The target is an antitoxin from Hyphomicrobiales.

Target sequence: MVEFAQSPDVVRLAAVARLFGGTSTFRKMPRSPLEAHEILLHGLPSKALLHFVDNLVFLRWDDSFAKAIGMSHRTYQRHTAENTGQLNSEQSGRAWKLAEILTKATSIFGSKDEAEQWLERPAIGLDQRKPIDLLATPAGVELVEDFLARLEYGVYA

Starting binder sequence: EEPNYSDEELLRRFFRLYAGAPSEDLKELAARFKALIERINNPKVKKRLQRFYDEEILPYLERLQ

In silico complex, binder last:
């Protein structure tokens, strides 16, 4: 019987899901990009977003964060007050992408605290822009992802 | 004065330095990068990190001078 080894993508998916509360949020942890896609299409629960934000040390909810996930401050306040809703699929996908970037940066920089600080500071390799500000658009996301890919594969590979 | 860091920890420190804002003295910053590269034990890792510095970091630092 052929056994399949867990891919690095599965390990990263689990780490991302844990940022949203893991098994306290998801009845079944996503084990593939397709399973993650299904979760995001349905919409992340409010408690997932609240868990994610509540466990940040240096990042916090502000204008840059709101733009990165495509959610107004008023909508965010409703989620904090009610805690029973869902994000729409676009907000869910963008929140997930931010968590993916945070997860990869955590591996590269050695800790979540360092990765959060990187997101908030102007970066040499990103034209002195804060990475969190670049996440407001798909083009900016590509710049951030390309930056992290260069670090990961240019030196660690 | 400095702990005897593993190559993995040296890489993390190098990337933390690179990810930081360039608010420091540029000559001091360049010296700190070079010092970290020199401490790498594995010659393949050192060569890759030196190439990364030469291609990604040094051109940027030269523009700021």
């Amino acid at each position: 019987m052929v056994e399949f080894a867990q891919s690095p993508d599965v390990v990263r998916l689990a780490a991302v899901a844990r940022l949203f509360g893991g098994t306290s949020t998801f009845r079944k942890m996503p084990r593939s990009p397709l399973e993650a896609h299904e979760i995001l299409l349905h919409g992340l629960p409010s408690k997932a977003l609240l868990h994610f934000v509540d466990n940040l040390v240096f990042l916090r909810w502000d204008d840059s964060f709101a733009k990165a996930i495509g959610m107004s401050h008023r909508t965010y306040q409703r989620h904090t007050a009610e805690n029973t809703g869902q994000l729409n699929s676009e907000q869910s996908g963008r929140a997930w992408k931010l968590a993916e970037i945070l997860t990869k940066a955590t591996s590269i920089f050695g800790s979540k605290d360092e990765a959060e600080q990187w997101l908030e500071r102007p970066a040499i390799g990103l034209d002195q822009r804060k990475p969190i500000d670049l996440l407001a658009t798909p083009a900016g996301v590509e710049l951030v992802e390309d930056f992290l890919a260069r670090l990961e594969y240019g030196v660690y590979a | 004065e400095e702990p005897n860091y593993s190559d993995e920890e040296l890489l993390r420190r190098f990337f933390r330095l690179y990810a930081g804002a360039p608010s420091e003295d540029l000559k001091e910053l360049a010296a700190r990068f070079k010092a970290l590269i020199e401490r790498i034990n594995n010659p393949k890792v050192k060569k890759r990190l030196q190439r990364f510095y030469d291609e990604e970091i040094l051109p940027y630092l030269e523009r700021l001078q």

All structures and outcomes described here are predicted by computation, and none has been measured.

## Mutant 1: Arg16→Gln

Arg16, in the binder's first helix, hydrogen-bonds to the backbone of target Phe109 and rests against that residue and Glu114. The binder carrying Arg16→Gln is predicted to underperform the starting design. It cannot be placed reliably on the target, so its contacts are unknown. Losing a positive charge beside Glu114 may matter in this setting, and the starting design is retained.

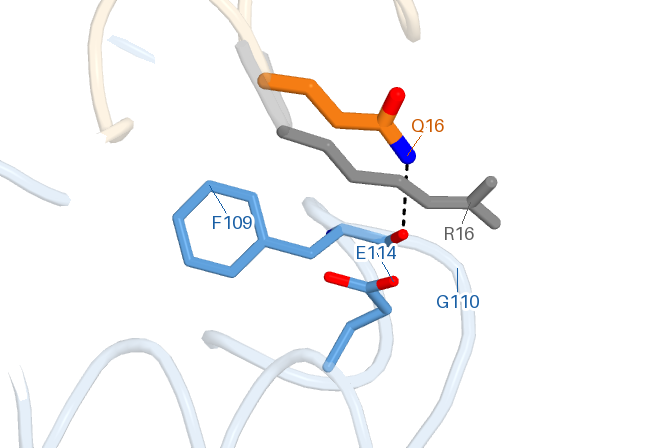
Arg16→Gln beside target Phe109, Gly110 and Glu114, with the old side chain in gray, the new one in orange and target residues in blue. Throughout, dashed lines are the polar contacts of just the one model drawn; some don't hold up in repeat predictions, and the text doesn't count them.

## Mutant 2: Arg16→His/Tyr60→Asn

This mutant again replaces Arg16, together with Tyr60, which lies in the third helix against target Ile124. After both substitutions, predicted affinity is about level with the starting design, which stays in place. His16 touches only Glu114, while Asn60 still meets Ile124. Binder Leu64 gains target Ile124 and Gln128, but Leu49 and Phe52 leave target Val155, so gains and losses may cancel.

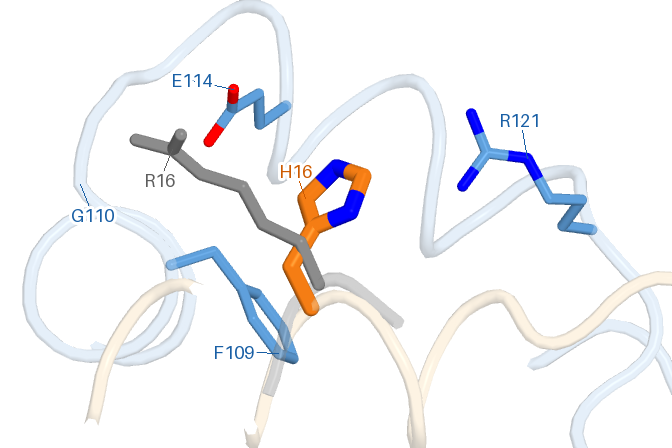
Arg16→His with target Phe109, Gly110, Glu114 and Arg121.

## Mutant 3: Arg16→Ser/Arg51→Leu

Arg16, the partner of target Phe109 and Glu114, is replaced alongside Arg51, a third-helix residue with no persistent target contact. With Arg16→Ser/Arg51→Leu, the design ends up a weaker binder in the prediction and is set aside. No dependable binding geometry emerges. Serine may be too short to reach the Phe109 backbone, although the second substitution could also contribute.

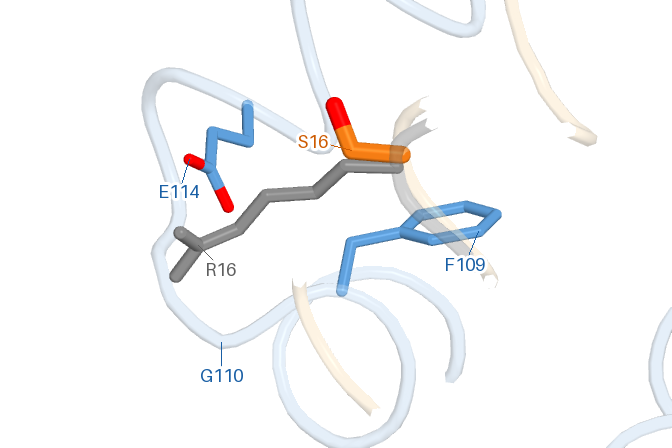
Arg16→Ser with target Phe109, Gly110 and Glu114.

## Mutant 4: Phe15→Ala/Gly20→Ser

Phe15, in the first helix, contacts a hydrophobic patch formed by target Ile108, Phe109, Leu151, Val155 and Tyr156. Gly20, in the following loop, grazes target Arg121, Pro122 and Ile124. This mutant is predicted to outperform the starting design by a wide margin, and it becomes the best design so far.

Ala15 keeps only Phe109 and Tyr156, and Ser20 just brushes Arg121. Elsewhere, binder Phe14 reaches target Val155, Phe33 reaches Ile124, and Arg48 hydrogen-bonds to the Val155 backbone. Removing the bulky ring plausibly lets the helices seat more closely, but the two substitutions cannot be credited separately.

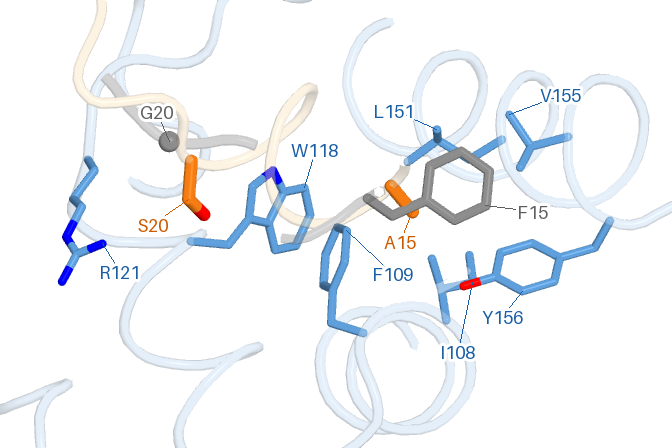
Phe15→Ala/Gly20→Ser with target residues including Phe109, Arg121, Leu151, Val155 and Tyr156.

## Mutant 5: Ala19→Phe/Arg48→Met

Ala19, in the first helix, sits against target Phe109, Trp118 and Phe147. Arg48, in the third, lies along target Gly154 and Ala157 and bonds to the Val155 backbone. After these substitutions, the binder shows a large predicted loss in affinity relative to the best design so far. Its position on the target is uncertain. Phenylalanine probably crowds the aromatic site, and methionine cannot supply arginine's hydrogen bond. Neither is kept.

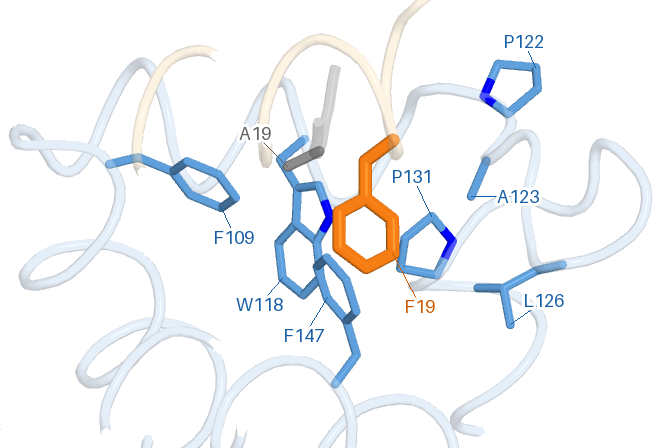
Ala19→Phe with target residues including Phe109, Trp118 and Phe147.

## Mutant 6: Ala15→Leu/Leu29→Met

Ala15 touches target Phe109 and Tyr156, and Leu29, in the second helix, touches target Ile124. The pair of substitutions gives a weaker predicted binder and is discarded. Leu15 adds contacts with Leu151 and Val155, but Met29 scarcely reaches Ile124. Binder Arg12, Phe14 and Phe33 also lose target Phe109, Val155 and Ile124, respectively. The larger residue at 15 may prop the surfaces apart.

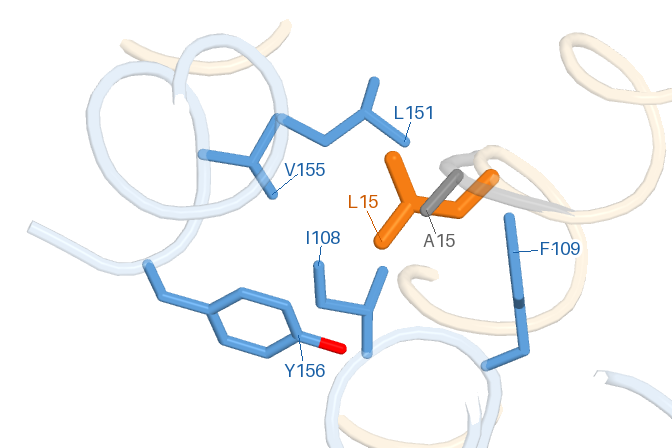
Ala15→Leu with target Ile108, Phe109, Leu151, Val155 and Tyr156.

## Mutant 7: Arg16→Gln/Pro22→Ala

Arg16 still bonds to the target's Phe109 backbone and touches Glu114, while the binder's loop residue Pro22 now has no stable contact. The binder carrying both substitutions is predicted to outperform the best design so far, and replaces it.

Gln16 preserves arginine's contacts, and Ala22 lightly touches target Arg121 and Pro122. The backbone of binder Ala19 gains a hydrogen bond to Arg121, although Tyr18 loses target Gly125 and Phe33 loses Ile124. Since Arg16→Gln alone was unfavorable in the starting design, its effect probably depends on context, or the freer loop provides the benefit.

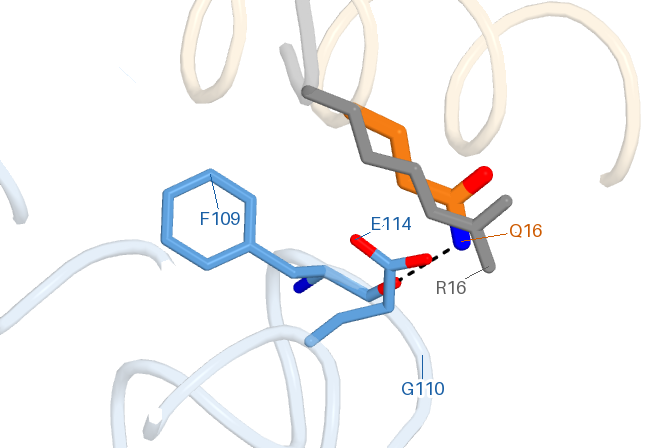
Arg16→Gln with target Phe109, Gly110 and Glu114.

## Mutant 8: Phe14→Met

Phe14, in the first helix, lies against target Val155. After Phe14→Met, the binder shows a predicted loss in affinity, so phenylalanine stays. Met14 makes no lasting contact, and both the bond from binder Ala19 to Arg121 and the contact of Leu64 with Gln128 disappear. A rigid ring seems to cover Val155 better than a flexible chain.

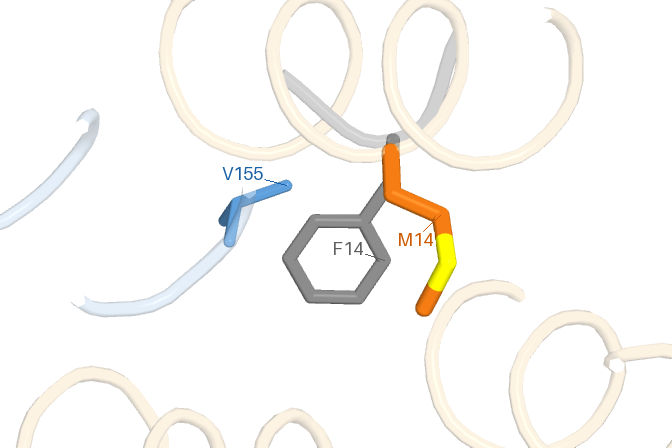
Phe14→Met with target Val155.

## Mutant 9: Leu11→Asp/Glu56→Leu

Leu11, in the first helix, contacts target Val155 and Tyr156, and Glu56, in the third, forms a salt bridge with target Arg150. With these substitutions the design ends up a far weaker predicted binder and is dropped. The complex is too uncertain to assign contacts. Either change could be responsible, since one puts a charge against a hydrophobic surface and the other removes a charge pair.

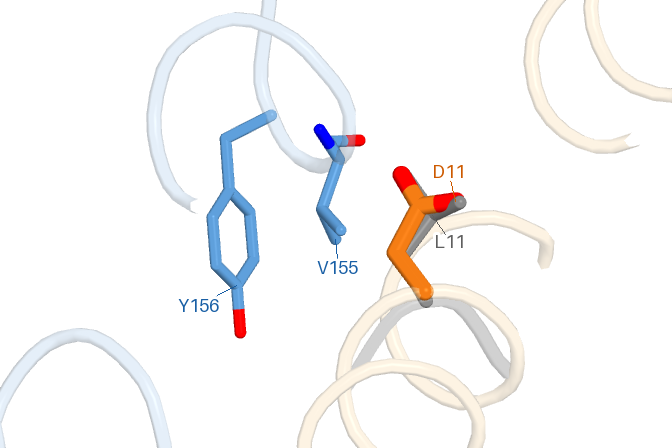
Leu11→Asp with target Val155 and Tyr156.

## Mutant 10: Arg48→Tyr/Leu49→Trp

Both positions face the end of the target chain, where Arg48 meets Gly154, Ala157 and the Val155 backbone, and Leu49 touches Val155. This mutant is predicted to fall far short of the best design so far and is not pursued. It adopts no well-defined bound position. Two large aromatics may overfill the space while sacrificing the arginine's hydrogen bond.

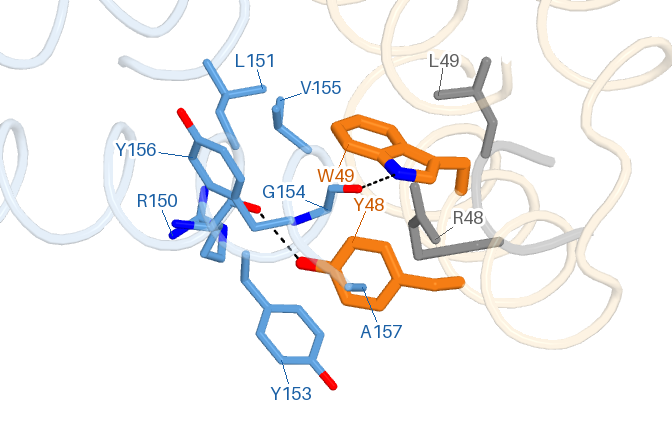
Arg48→Tyr/Leu49→Trp with target residues including Gly154, Val155 and Ala157.

## Mutant 11: Leu11→Met

Here Leu11, which rests on target Val155 and Tyr156, is changed alone. After Leu11→Met, predicted affinity is roughly at parity with the best design so far, which is retained. Methionine touches the same two residues, suggesting that either medium-sized hydrophobic side chain serves.

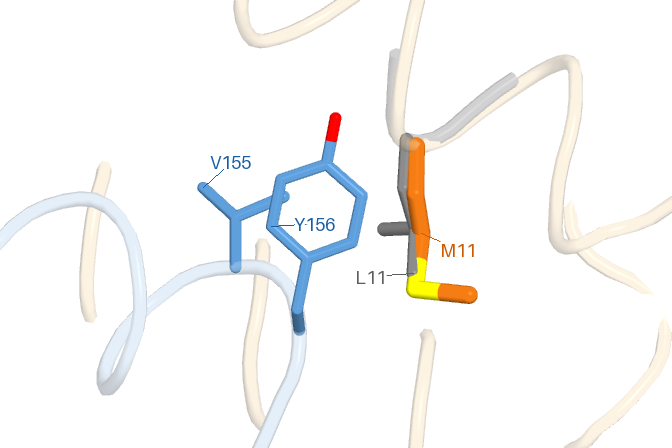
Leu11→Met with target Val155 and Tyr156.

## Mutant 12: Arg12→Tyr/Arg48→His

Arg12, in the first helix, touches target Gly110, while Arg48 contacts target Gly154 and Ala157 and bonds to the Val155 backbone. The result is a weaker predicted binder, and both arginines stay. Tyr12 spreads across target Ile108, Phe109, Gly110 and Tyr156, and His48 bonds to the Gly154 backbone instead. Binder Ala15 trades Tyr156 for Leu151, Ala19 gains Phe147 but loses its bond to Arg121, and Leu64 leaves Gln128. The added packing apparently fails to offset the displaced interactions.

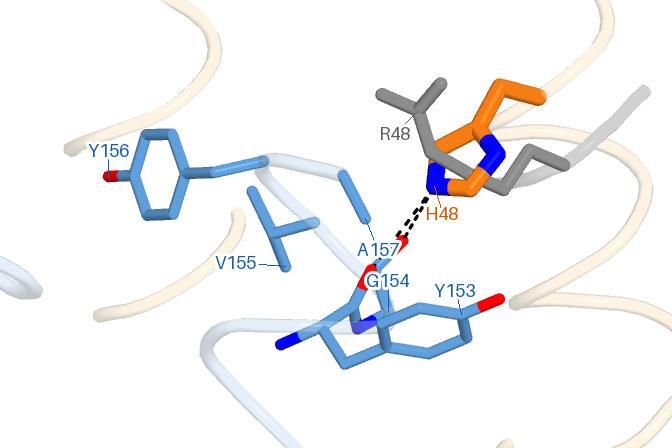
Arg48→His with target residues Tyr153 to Ala157.

## Mutant 13: Tyr60→Asn

Tyr60 lies against Ile124 and Gly125 in a target loop. The binder carrying Tyr60→Asn is predicted to outperform the best design so far, and the substitution is carried forward. Asn60 keeps only Ile124, and binder Tyr18 loses target Ile124 and Leu151. These losses do not explain the improvement, which was not seen when Asn60 accompanied His16 in the starting design.

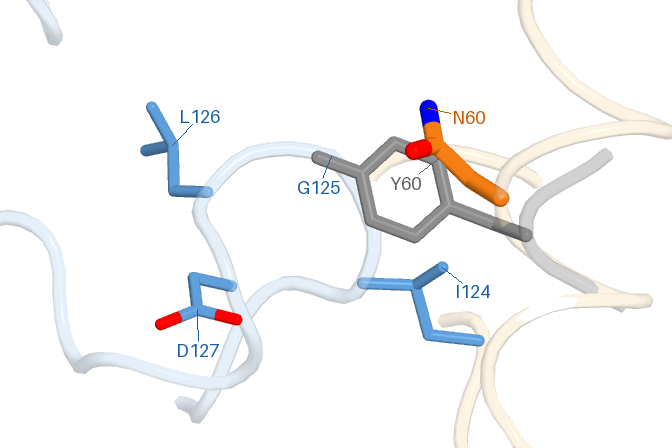
Tyr60→Asn with target Ile124, Gly125, Leu126 and Asp127.

## Mutant 14: Ala15→Leu/Glu56→Ile

Ala15 now contacts target Phe109, Leu151 and Tyr156, and Glu56 pairs with target Arg150. After these substitutions, the binder shows a large predicted loss in affinity, and neither is adopted. Leu15 adds Val155 and binder Tyr18 regains Leu151, but Phe14 loses Val155 and Gln16 no longer packs against Phe109. Ile56 makes no consistent contact. Crowding at 15 and the missing salt bridge probably both contribute.

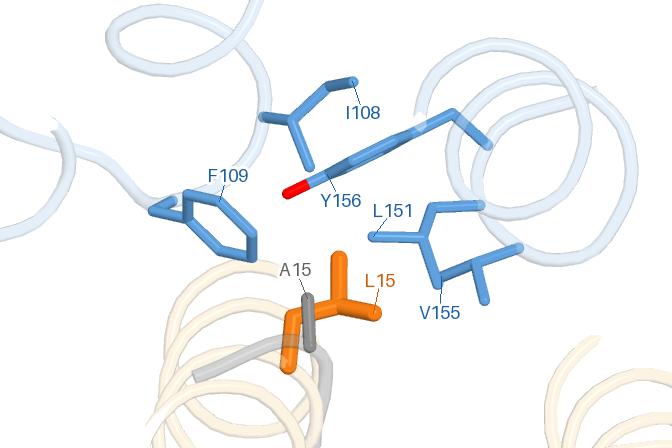
Ala15→Leu with target Ile108, Phe109, Leu151, Val155 and Tyr156.

## Mutant 15: Ala15→Arg/Leu64→Met

Ala15 faces the same hydrophobic patch, and Leu64, near the end of the third helix, touches target Ile124 and Gln128. The design ends up a far weaker predicted binder and is set aside. Arg15 contacts target Ile108, Leu151 and Val155 and bonds to the backbones of Leu151 and Glu152, while Met64 keeps only Ile124. Binder Arg48 shifts its bond from Val155 to Tyr156. Burying a long, charged side chain may cost more than the new bonds return.

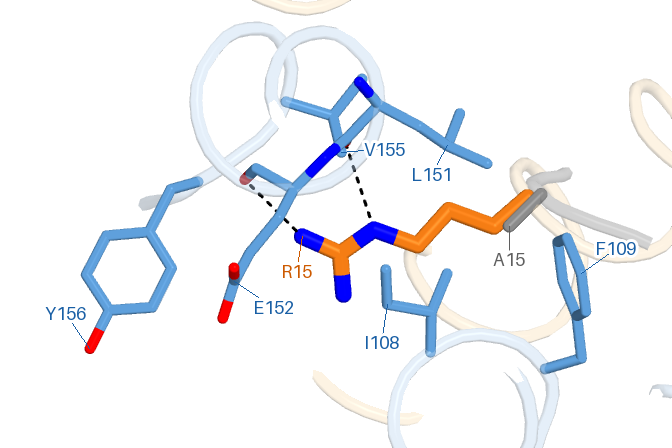
Ala15→Arg with target residues including Ile108, Leu151, Glu152 and Val155.

## Mutant 16: Ala15→Gly/Ser23→Glu

Ala15, against target Phe109, Leu151 and Tyr156, is changed along with Ser23, a loop residue that brushes target Gln128. This mutant is predicted to underperform the best design so far by a wide margin and is discarded. Gly15 only skims the patch, and Glu23 has no regular partner. Binder Arg12 and Gln16 lose their packing against Phe109, despite new contacts from Arg12 to Tyr156 and from Tyr18 to Ile124 and Gly125. Glycine may leave a gap and loosen the helix, though Glu23 could share responsibility.

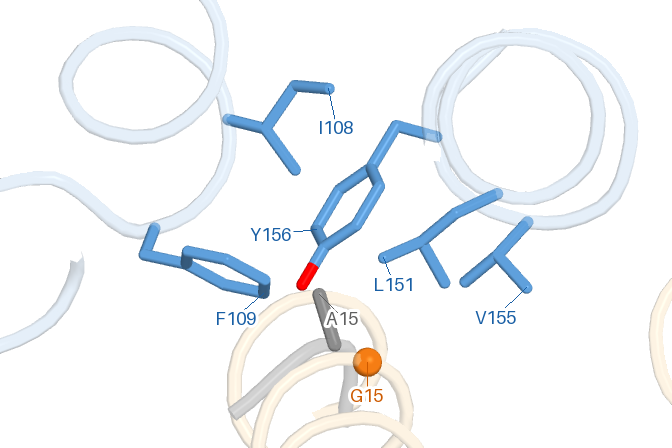
Ala15→Gly with target Ile108, Phe109, Leu151, Val155 and Tyr156.

## Mutant 17: Leu11→Met/Ala21→Pro

Leu11 contacts target Val155 and Tyr156, and Ala21, in the binder's loop, touches target Ile124. After both substitutions, the binder shows a predicted gain in affinity over the best design so far, and both are kept.

Met11 retains leucine's contacts, while Pro21 settles against target Arg121 and Pro122. Binder Tyr18 forms backbone-to-backbone hydrogen bonds with Ile124 and Gly125, although Arg12 loses Gly110, Ala15 loses Phe109 and Leu61 loses Ile124. Because Leu11→Met alone was neutral in an earlier design, proline is the likelier cause, perhaps by holding the loop in a shape suited to backbone pairing.

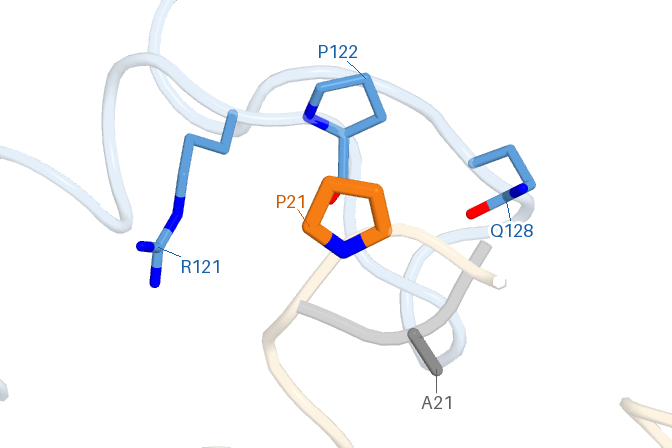
Ala21→Pro with target Arg121, Pro122 and Gln128, the old binder superimposed on the new pose.

## What the target asks of a binder

The best design overall is mutant 17, which carries Leu11→Met/Phe15→Ala/Arg16→Gln/Gly20→Ser/Ala21→Pro/Pro22→Ala/Tyr60→Asn. Its interface is modelled with confidence, and it is predicted to bind far better than the starting design.

Final binder sequence: EEPNYSDEELMRRFAQLYASPASEDLKELAARFKALIERINNPKVKKRLQRFYDEEILPNLERLQ

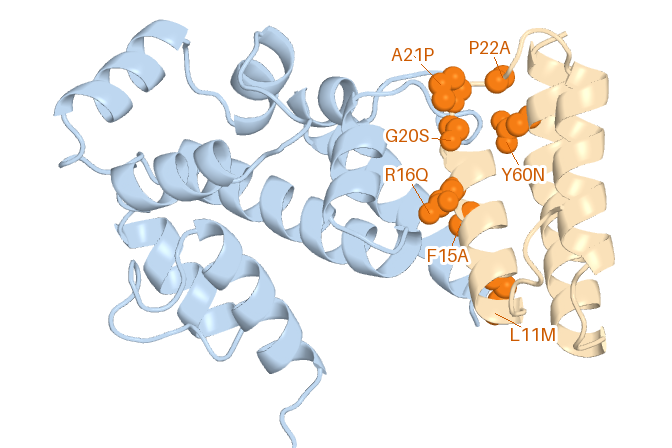
The final complex, with the target in pale blue, the binder in pale orange and side chains that differ from the start as orange spheres.

The predictions favor alanine at binder positions 15 and 19, facing the hydrophobic surface of target Phe109, Trp118, Phe147, Leu151 and Tyr156. Around target Val155, they favor leucine or methionine at 11 and phenylalanine at 14, supported by Leu49 and Phe52. The retained polar anchors are binder Gln16 to the Phe109 backbone, Arg48 to the Val155 backbone and Glu56 to Arg150.

Along the target loop from Arg121 to Gln128, the favored design pairs backbones through binder Tyr18 and Ser20, beside Pro21 and Ala22. Binder Leu29 and Phe33 cover Ile124, Leu64 meets Gln128, and asparagine is preferred to tyrosine at 60.

The predictions disfavor bulk at 15 or 19, glycine at 15, a charge at 11, large aromatics at 48 and 49, and the loss of Arg48 or Glu56, although all of this evidence comes from paired substitutions. Overall, close fit appears to matter more than the reach of any single side chain.